# Point mutations in a nanobody against a Clostridium DUF6673 protein

The starting design was a 123-residue nanobody (VHH) that could not be placed reliably on its target, a DUF6673 domain-containing protein from Clostridium. All structures and binding effects described here were computed, not measured. Residues are numbered sequentially along each chain, not by an antibody scheme.

Target sequence: MIINGVELKDLDILDLEVAEKYEKALKSVENISKKVQGMTIVESIKTQCNVIFKVFNDLFGEGTDKEVFGDKVNLMTCLKAFEELVSQVNTPNSEMKKMLDKYSSNRATRRSKK

Starting nanobody: QVQLQESGGGLVQAGGSLRLSCTTSGLTYRIGSLSWFRQAPGEEREFVGAILRLEGSTDYADSVKGRFTISRDNAKNTFYLQMNSLKTEDTAVYYCAAKSWIGLILGGGPDYWGQGTQVTVSS

Predicted complex (target, then binder):
Amino acid sequence: MIINGVELKDLDILDLEVAEKYEKALKSVENISKKVQGMTIVESIKTQCNVIFKVFNDLFGEGTDKEVFGDKVNLMTCLKAFEELVSQVNTPNSEMKKMLDKYSSNRATRRSKK
Amino acid sequence: QVQLQESGGGLVQAGGSLRLSCTTSGLTYRIGSLSWFRQAPGEEREFVGAILRLEGSTDYADSVKGRFTISRDNAKNTFYLQMNSLKTEDTAVYYCAAKSWIGLILGGGPDYWGQGTQVTVSS
């Protein structure tokens, strides 16, 4: 998958360990707004970006945050990268897409053979 | 693309109860949270409450705390607003609205809106 212009391995969301890590990562991001209440803008940017850095490192391996983001700590870049991740995990890969299309075609074919 | 549709509005007597539903469809994985808003005639739209889609933590406006409860049924892609001990002041059009992940984090307004359902509380 491509995140912030960087190629990362695809995540097999049908693998239980990957799915569990992914769900945990999503829940940590859901709680960001509560976590940053009362912080300065500097503390808030740092905290939110660090949550997203940890998401990438937990899912793809240690050091992935440096690969994707370099030394830049930019909130909008981090949020867009996270949204790209969510979108690509929930989009069927080419093999899954071919299987889904095959089942839709096979249903139409089964009806015509009856 | 995310679509929201409210249902369950109607006429109810003060002290009564009503349950609203919000059915979500389309790219529902983009939803980070769901919120309920209401707008009475001649007033600005006001926040009622919100729920995180996955964690399920809730937050409520002070005016409805203890009377209203938000819940979800992820298997049906549906969110609920249970309204108890209704008052005539609760009369409004009720909207469900959703924040994307970016909207949830940045604290901006909702990214997606339903069309609304009328709730009328008679004395």

Each mutant was made from the current lead, initially this starting design, and compared with it.

## Ser100→Lys

According to the structural model, Ser100→Lys in CDR3 decreased binding. A small hydroxyl side chain became long and positively charged, but neither version had a dependable placement, so contacts could not explain the loss. Ser100 stayed.

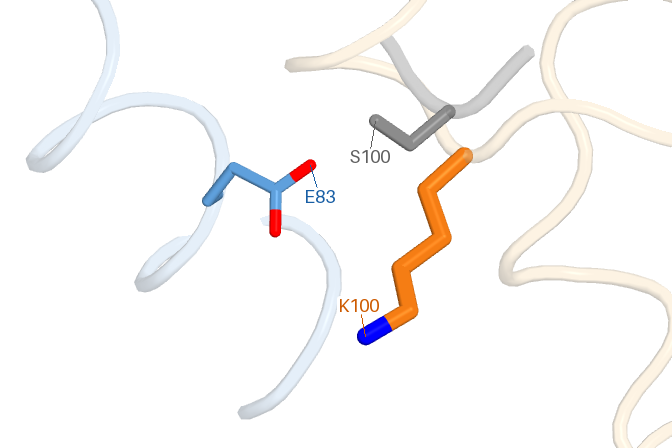
Ser100→Lys near the target's Glu83, with the old side chain gray, the new one orange and target residues blue. Dashes in these pictures mark polar contacts in a single prediction; the text goes by what most predictions agree on, which may be fewer bonds.

## Tyr29→Thr

Tyr29→Thr in CDR1 was flagged for a predicted loss of affinity. Threonine offers much less surface than an aromatic ring, which may have mattered, though the binding geometry was uncertain both before and after. Tyr29 was kept.

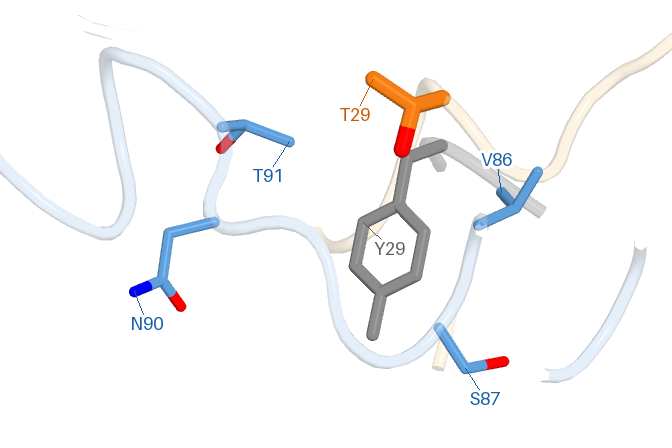
Tyr29→Thr with the target's Val86, Ser87, Asn90 and Thr91.

## Leu54→Asp

The Leu54→Asp mutant was predicted to bind less tightly than the current lead. A hydrophobic CDR2 side chain became a short acid, which is costly to bury. The nanobody still had no settled position, and the mutation was dropped.

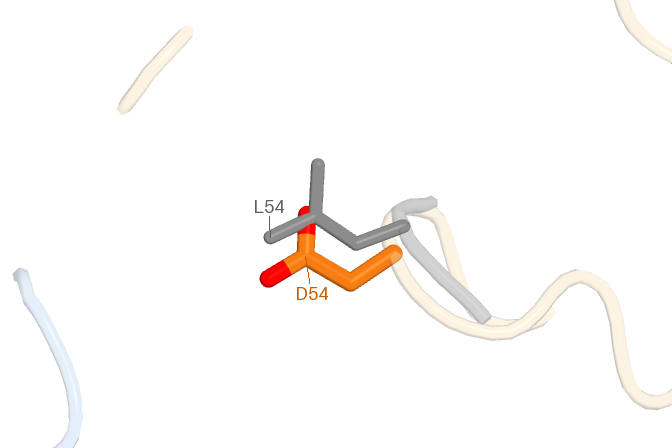
Leu54→Asp, with the old binder laid onto the new pose and no target residue close enough to be drawn.

## Leu54→Gln

For Leu54→Gln, expected binding was weaker than the current lead's. Glutamine is neutral, so charge alone seemed unlikely to explain both losses at this position. Giving up hydrophobic surface was a possible common cause, though no reliable contacts were available to support it. Leu54 remained.

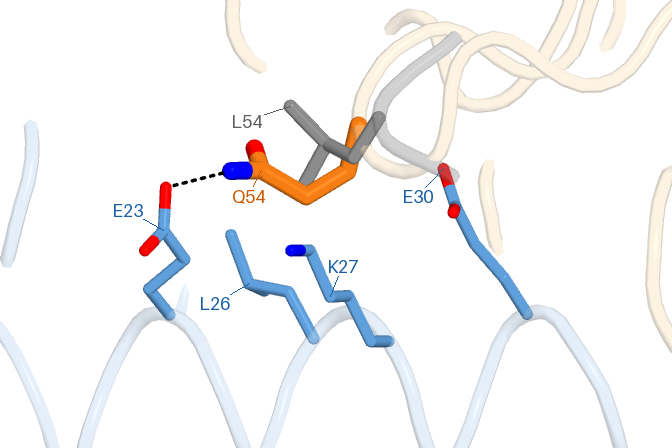
Leu54→Gln with the target's Glu23, Leu26, Lys27 and Glu30.

## Ser57→Thr

Introducing Ser57→Thr in CDR2 left predicted binding about level. The mutation kept the hydroxyl and added a methyl group. Serine's contacts could not be assigned, and threonine made no consistent contact with the target. The lead was unchanged.

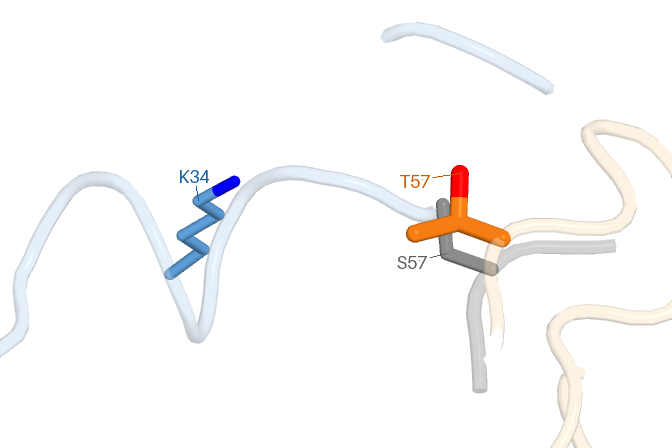
Ser57→Thr beside the target's Lys34.

## Leu54→Tyr

The modelled interaction benefited from Leu54→Tyr. Where the leucine design had no clear placement, Tyr54 lay against the target's Leu26 and Glu30 and made a backbone hydrogen bond with Glu30. A broad ring could plausibly cover this helical surface better than leucine, aspartate or glutamine. This mutant became the current lead.

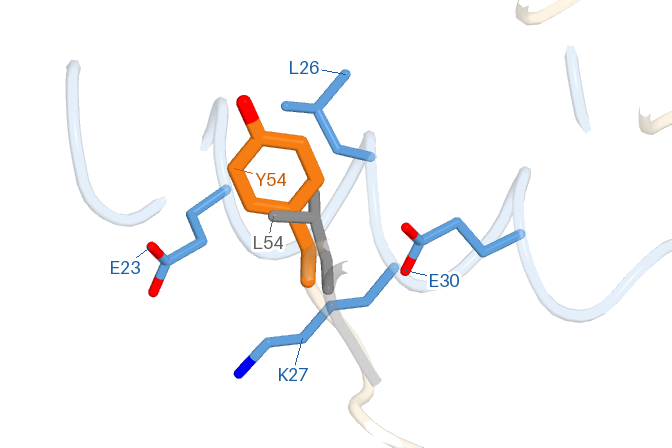
Leu54→Tyr with the target's Glu23, Leu26, Lys27 and Glu30.

## Trp101→Tyr

In the structural model, Trp101→Tyr in CDR3 increased binding by a large margin. Tryptophan had rested against the target's Leu26, Val29, Glu30 and Phe82. Tyrosine kept all of these and added a hydrogen bond to Glu30, so it appeared to suit both the hydrophobic patch and the acid at its edge.

The binder's CDR2 contacts shifted too. Tyr54 traded its packing against Glu30 for the target's Glu23 and Lys27, Glu55 reached the target's Asn31, and Arg53 lost its backbone hydrogen bond with Glu30. The mutation was carried forward alongside Tyr54.

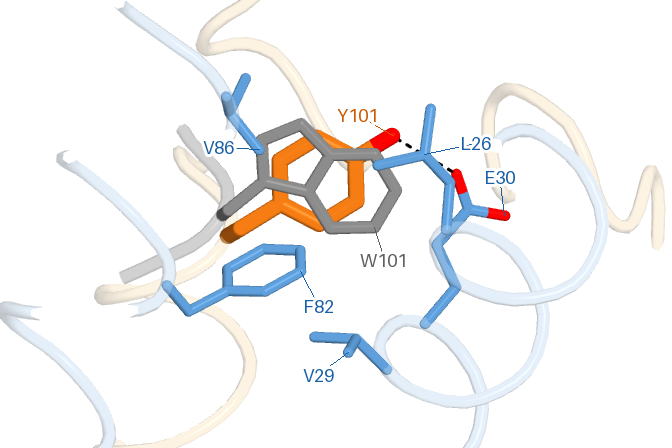
Trp101→Tyr among the target's Leu26, Val29, Glu30, Phe82 and Val86.

## Tyr101→Leu

Tyr101→Leu was flagged for a large predicted drop in affinity. Leucine still touched the target's Glu30 and Phe82 and picked up Val86, but lost Leu26, Val29 and the hydrogen bond. In the binder, Arg53 and Tyr54 recovered their earlier Glu30 contacts, while Tyr54 left the target's Glu23 and Glu55 left its Asn31.

Hydrophobicity alone seemed insufficient: both aromatic residues had spanned the patch, and only tyrosine had also hydrogen-bonded to Glu30. Tyr101 stayed.

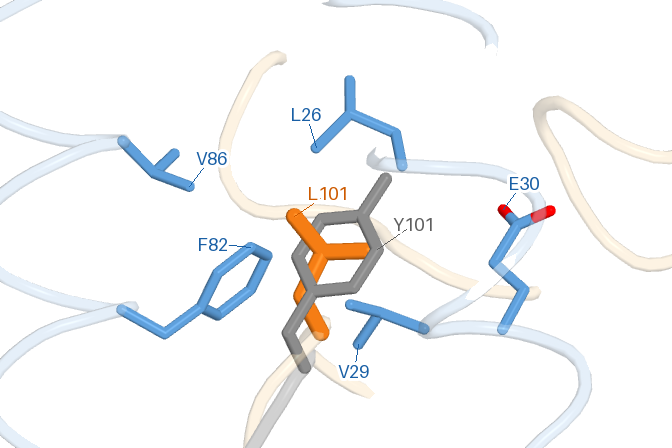
Tyr101→Leu among the target's Leu26, Val29, Glu30, Phe82 and Val86.

## Glu55→Tyr

The complex with the Glu55→Tyr mutant was computed to be less tight than the current lead's. Both CDR2 residues touched the target's Lys27 and Asn31 and made a backbone hydrogen bond with Glu30, so the contacts did not explain the difference. Losing a negative charge near Lys27 may have contributed. Glu55 was retained.

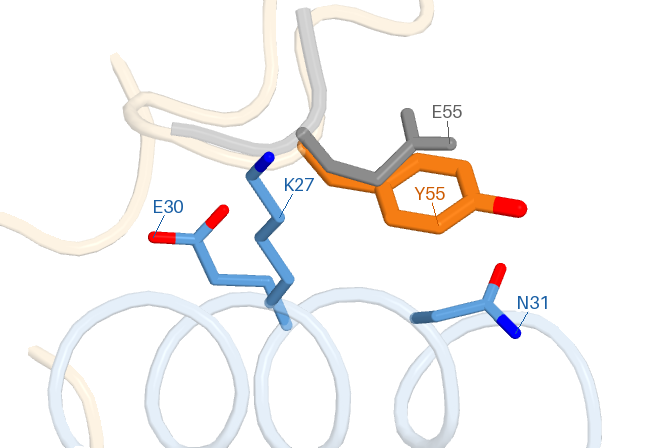
Glu55→Tyr with the target's Lys27, Glu30 and Asn31.

## Arg53→Gly

For Arg53→Gly in CDR2, expected binding was far weaker than the current lead's. Arginine had only grazed the target's Glu30, yet with glycine the nanobody could no longer be placed reliably. So light a contact hardly explained this; glycine may have loosened the loop or removed a helpful positive charge. Arg53 stayed.

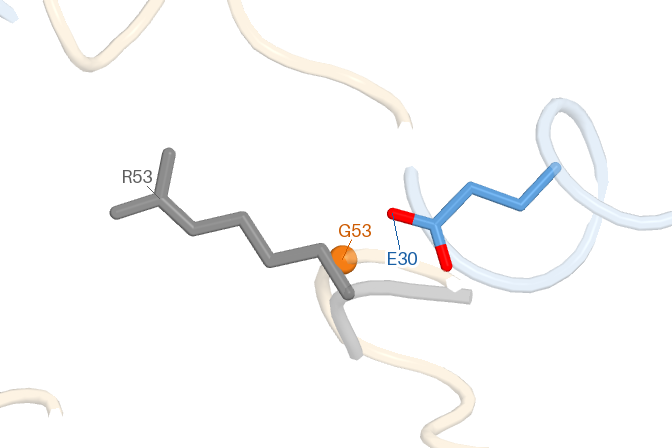
Arg53→Gly near the target's Glu30.

## Tyr54→His

With Tyr54→His introduced, predicted binding held roughly steady. Histidine kept the target's Leu26 and the backbone hydrogen bond with Glu30. It gave up Glu23 and Lys27 but gained packing and a further hydrogen bond with Glu30, while the binder's Tyr101 lost touch with Leu26. The gains and losses seemed to balance, consistent with a preference for a ring here. The lead kept Tyr54.

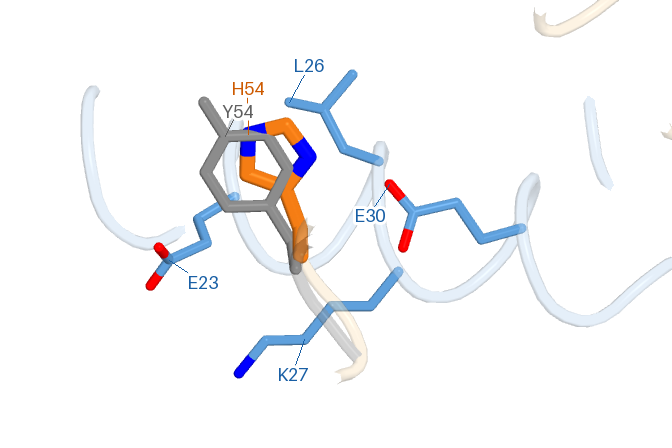
Tyr54→His with the target's Glu23, Leu26, Lys27 and Glu30.

## Leu104→His

The modelled interaction suffered badly with Leu104→His in CDR3. Leucine had leaned on the target's Glu30, whereas the histidine mutant had no dependable binding position. A rigid, polar ring may have fitted poorly where an aliphatic side chain had sat. The mutation was discarded.

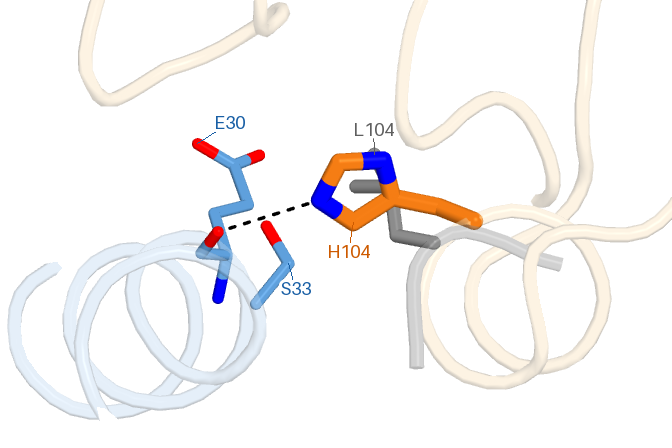
Leu104→His with the target's Glu30 and Ser33.

## Gly32→His

According to the model, Gly32→His in CDR1 sharply decreased binding. Glycine had just brushed the target's Glu30, and with histidine the placement became uncertain. There may have been no room for a bulky side chain, or the loop may have needed glycine's backbone freedom. Gly32 was kept.

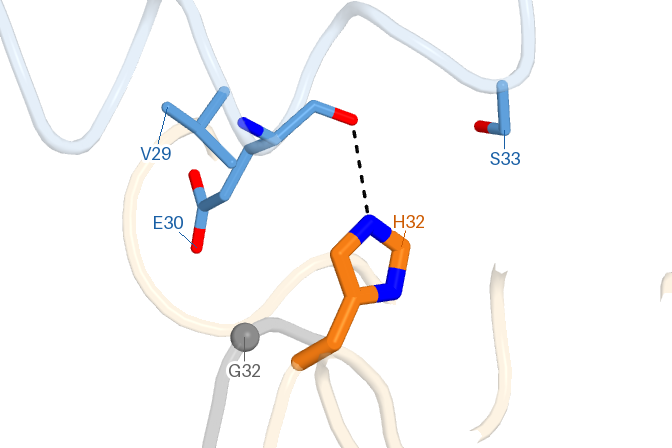
Gly32→His near the target's Val29, Glu30 and Ser33.

## Ile105→Leu

Ile105→Leu in CDR3 was flagged for a predicted gain in affinity. Isoleucine had sat against the target's Val29, Ile32 and Leu79; leucine kept these and also reached Ser33 and Gln48. Moving the branch point farther from the backbone probably let it fill this largely hydrophobic site better.

Elsewhere, the binder's Leu104 met the target's Ser33 and its Leu52 met Lys34. The binder's Glu55 left Lys27 and formed a salt bridge with Lys34. This mutant became the current lead, retaining Tyr54 and Tyr101.

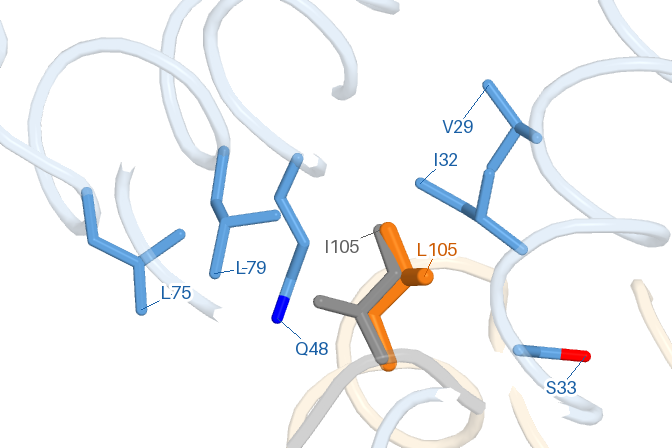
Ile105→Leu among the target's Val29, Ile32, Ser33, Gln48, Leu75 and Leu79.

## Tyr54→Lys

The Tyr54→Lys mutant was predicted to bind much less tightly than the current lead. Tyrosine had covered the target's Glu23, Leu26 and Lys27 and made a backbone hydrogen bond with Glu30; with lysine, no trustworthy arrangement emerged. Despite the nearby acids, a flexible positive side chain apparently could not replace a ring, which matched the other substitutions here. Tyr54 stayed.

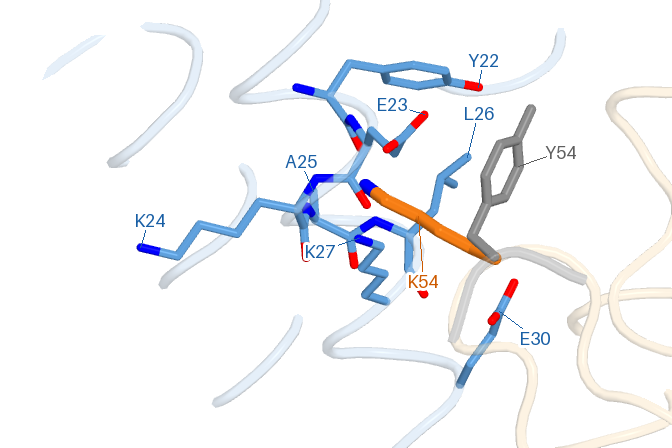
Tyr54→Lys, with the mutant laid onto the earlier design's pose, beside the target's Tyr22 through Lys27 and Glu30.

## Glu55→Lys

For Glu55→Lys, expected binding was much weaker than the current lead's. Glutamate had touched the target's Glu30 and Asn31, with a backbone hydrogen bond to Glu30 and a salt bridge to Lys34. The lysine mutant lost its defined placement, plausibly through repulsion from Lys34. Together with the milder loss for neutral tyrosine, this suggested a preference for negative charge. Glu55 was retained.

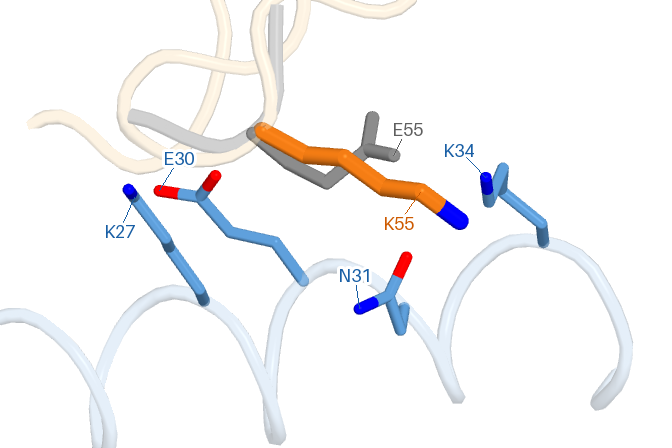
Glu55→Lys, with the mutant laid onto the earlier design's pose, beside the target's Lys27, Glu30, Asn31 and Lys34.

## Leu52→Ile

Introducing Leu52→Ile in CDR2 loosened predicted binding. Leucine had touched the target's Glu30 and Lys34, while isoleucine kept only Glu30, and the binder's Glu55 lost contact with the target's Asn31. Branching nearer the backbone probably cost the side chain its reach. Leu52 stayed.

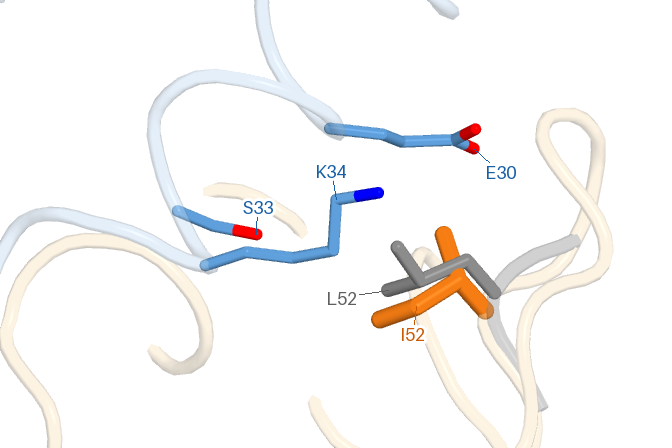
Leu52→Ile with the target's Glu30, Ser33 and Lys34.

## The final design

The best design combined Leu54→Tyr, Trp101→Tyr and Ile105→Leu. It was predicted to bind far better than the start and had a confidently modelled interface on the target's helices.

Final nanobody: QVQLQESGGGLVQAGGSLRLSCTTSGLTYRIGSLSWFRQAPGEEREFVGAILRYEGSTDYADSVKGRFTISRDNAKNTFYLQMNSLKTEDTAVYYCAAKSYIGLLLGGGPDYWGQGTQVTVSS

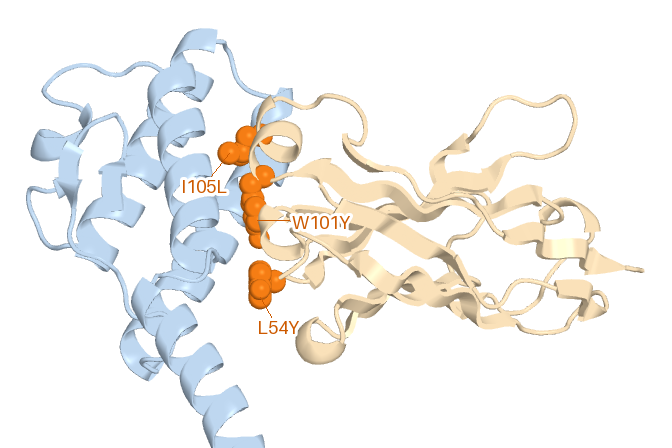
The whole final complex, with the target pale blue, the binder pale orange and the side chains that differ from the start as orange spheres.

## What this target wants from a binder

The predictions favored a binder gathered around the target's Glu30, with CDR3 covering the adjacent hydrophobic surface. At binder position 101, that meant tyrosine, which touched Leu26 and Phe82 and hydrogen-bonded to Glu30. At 105, it meant leucine, reaching Val29, Ile32, Ser33, Gln48 and Leu79. The binder's Ile102 and Leu106, neither of them varied, also rested on Leu79, and its Leu104 lay against Ser33.

In CDR2, the predictions favored a ring at 54, either tyrosine or histidine, over the target's Leu26. They also favored glutamate at 55 and leucine at 52, both engaging the target's Lys34, to which the binder's Ser57 hydrogen-bonded. In CDR1, Tyr29 covered the target's Val86, Ser87 and Asn90, which may explain why threonine had fared worse there.

The changes to avoid, by these predictions, were flexible polar or charged side chains at binder position 54, removal or reversal of the charge at 55, leucine at 101, lysine at 100, histidine at 32 or 104, and glycine at 53. Residues with little direct contact, such as the binder's Gly32 and Arg53, could still matter greatly. Leucine was preferred to isoleucine at both 52 and 105, suggesting that shape counted even when size and hydrophobicity were matched.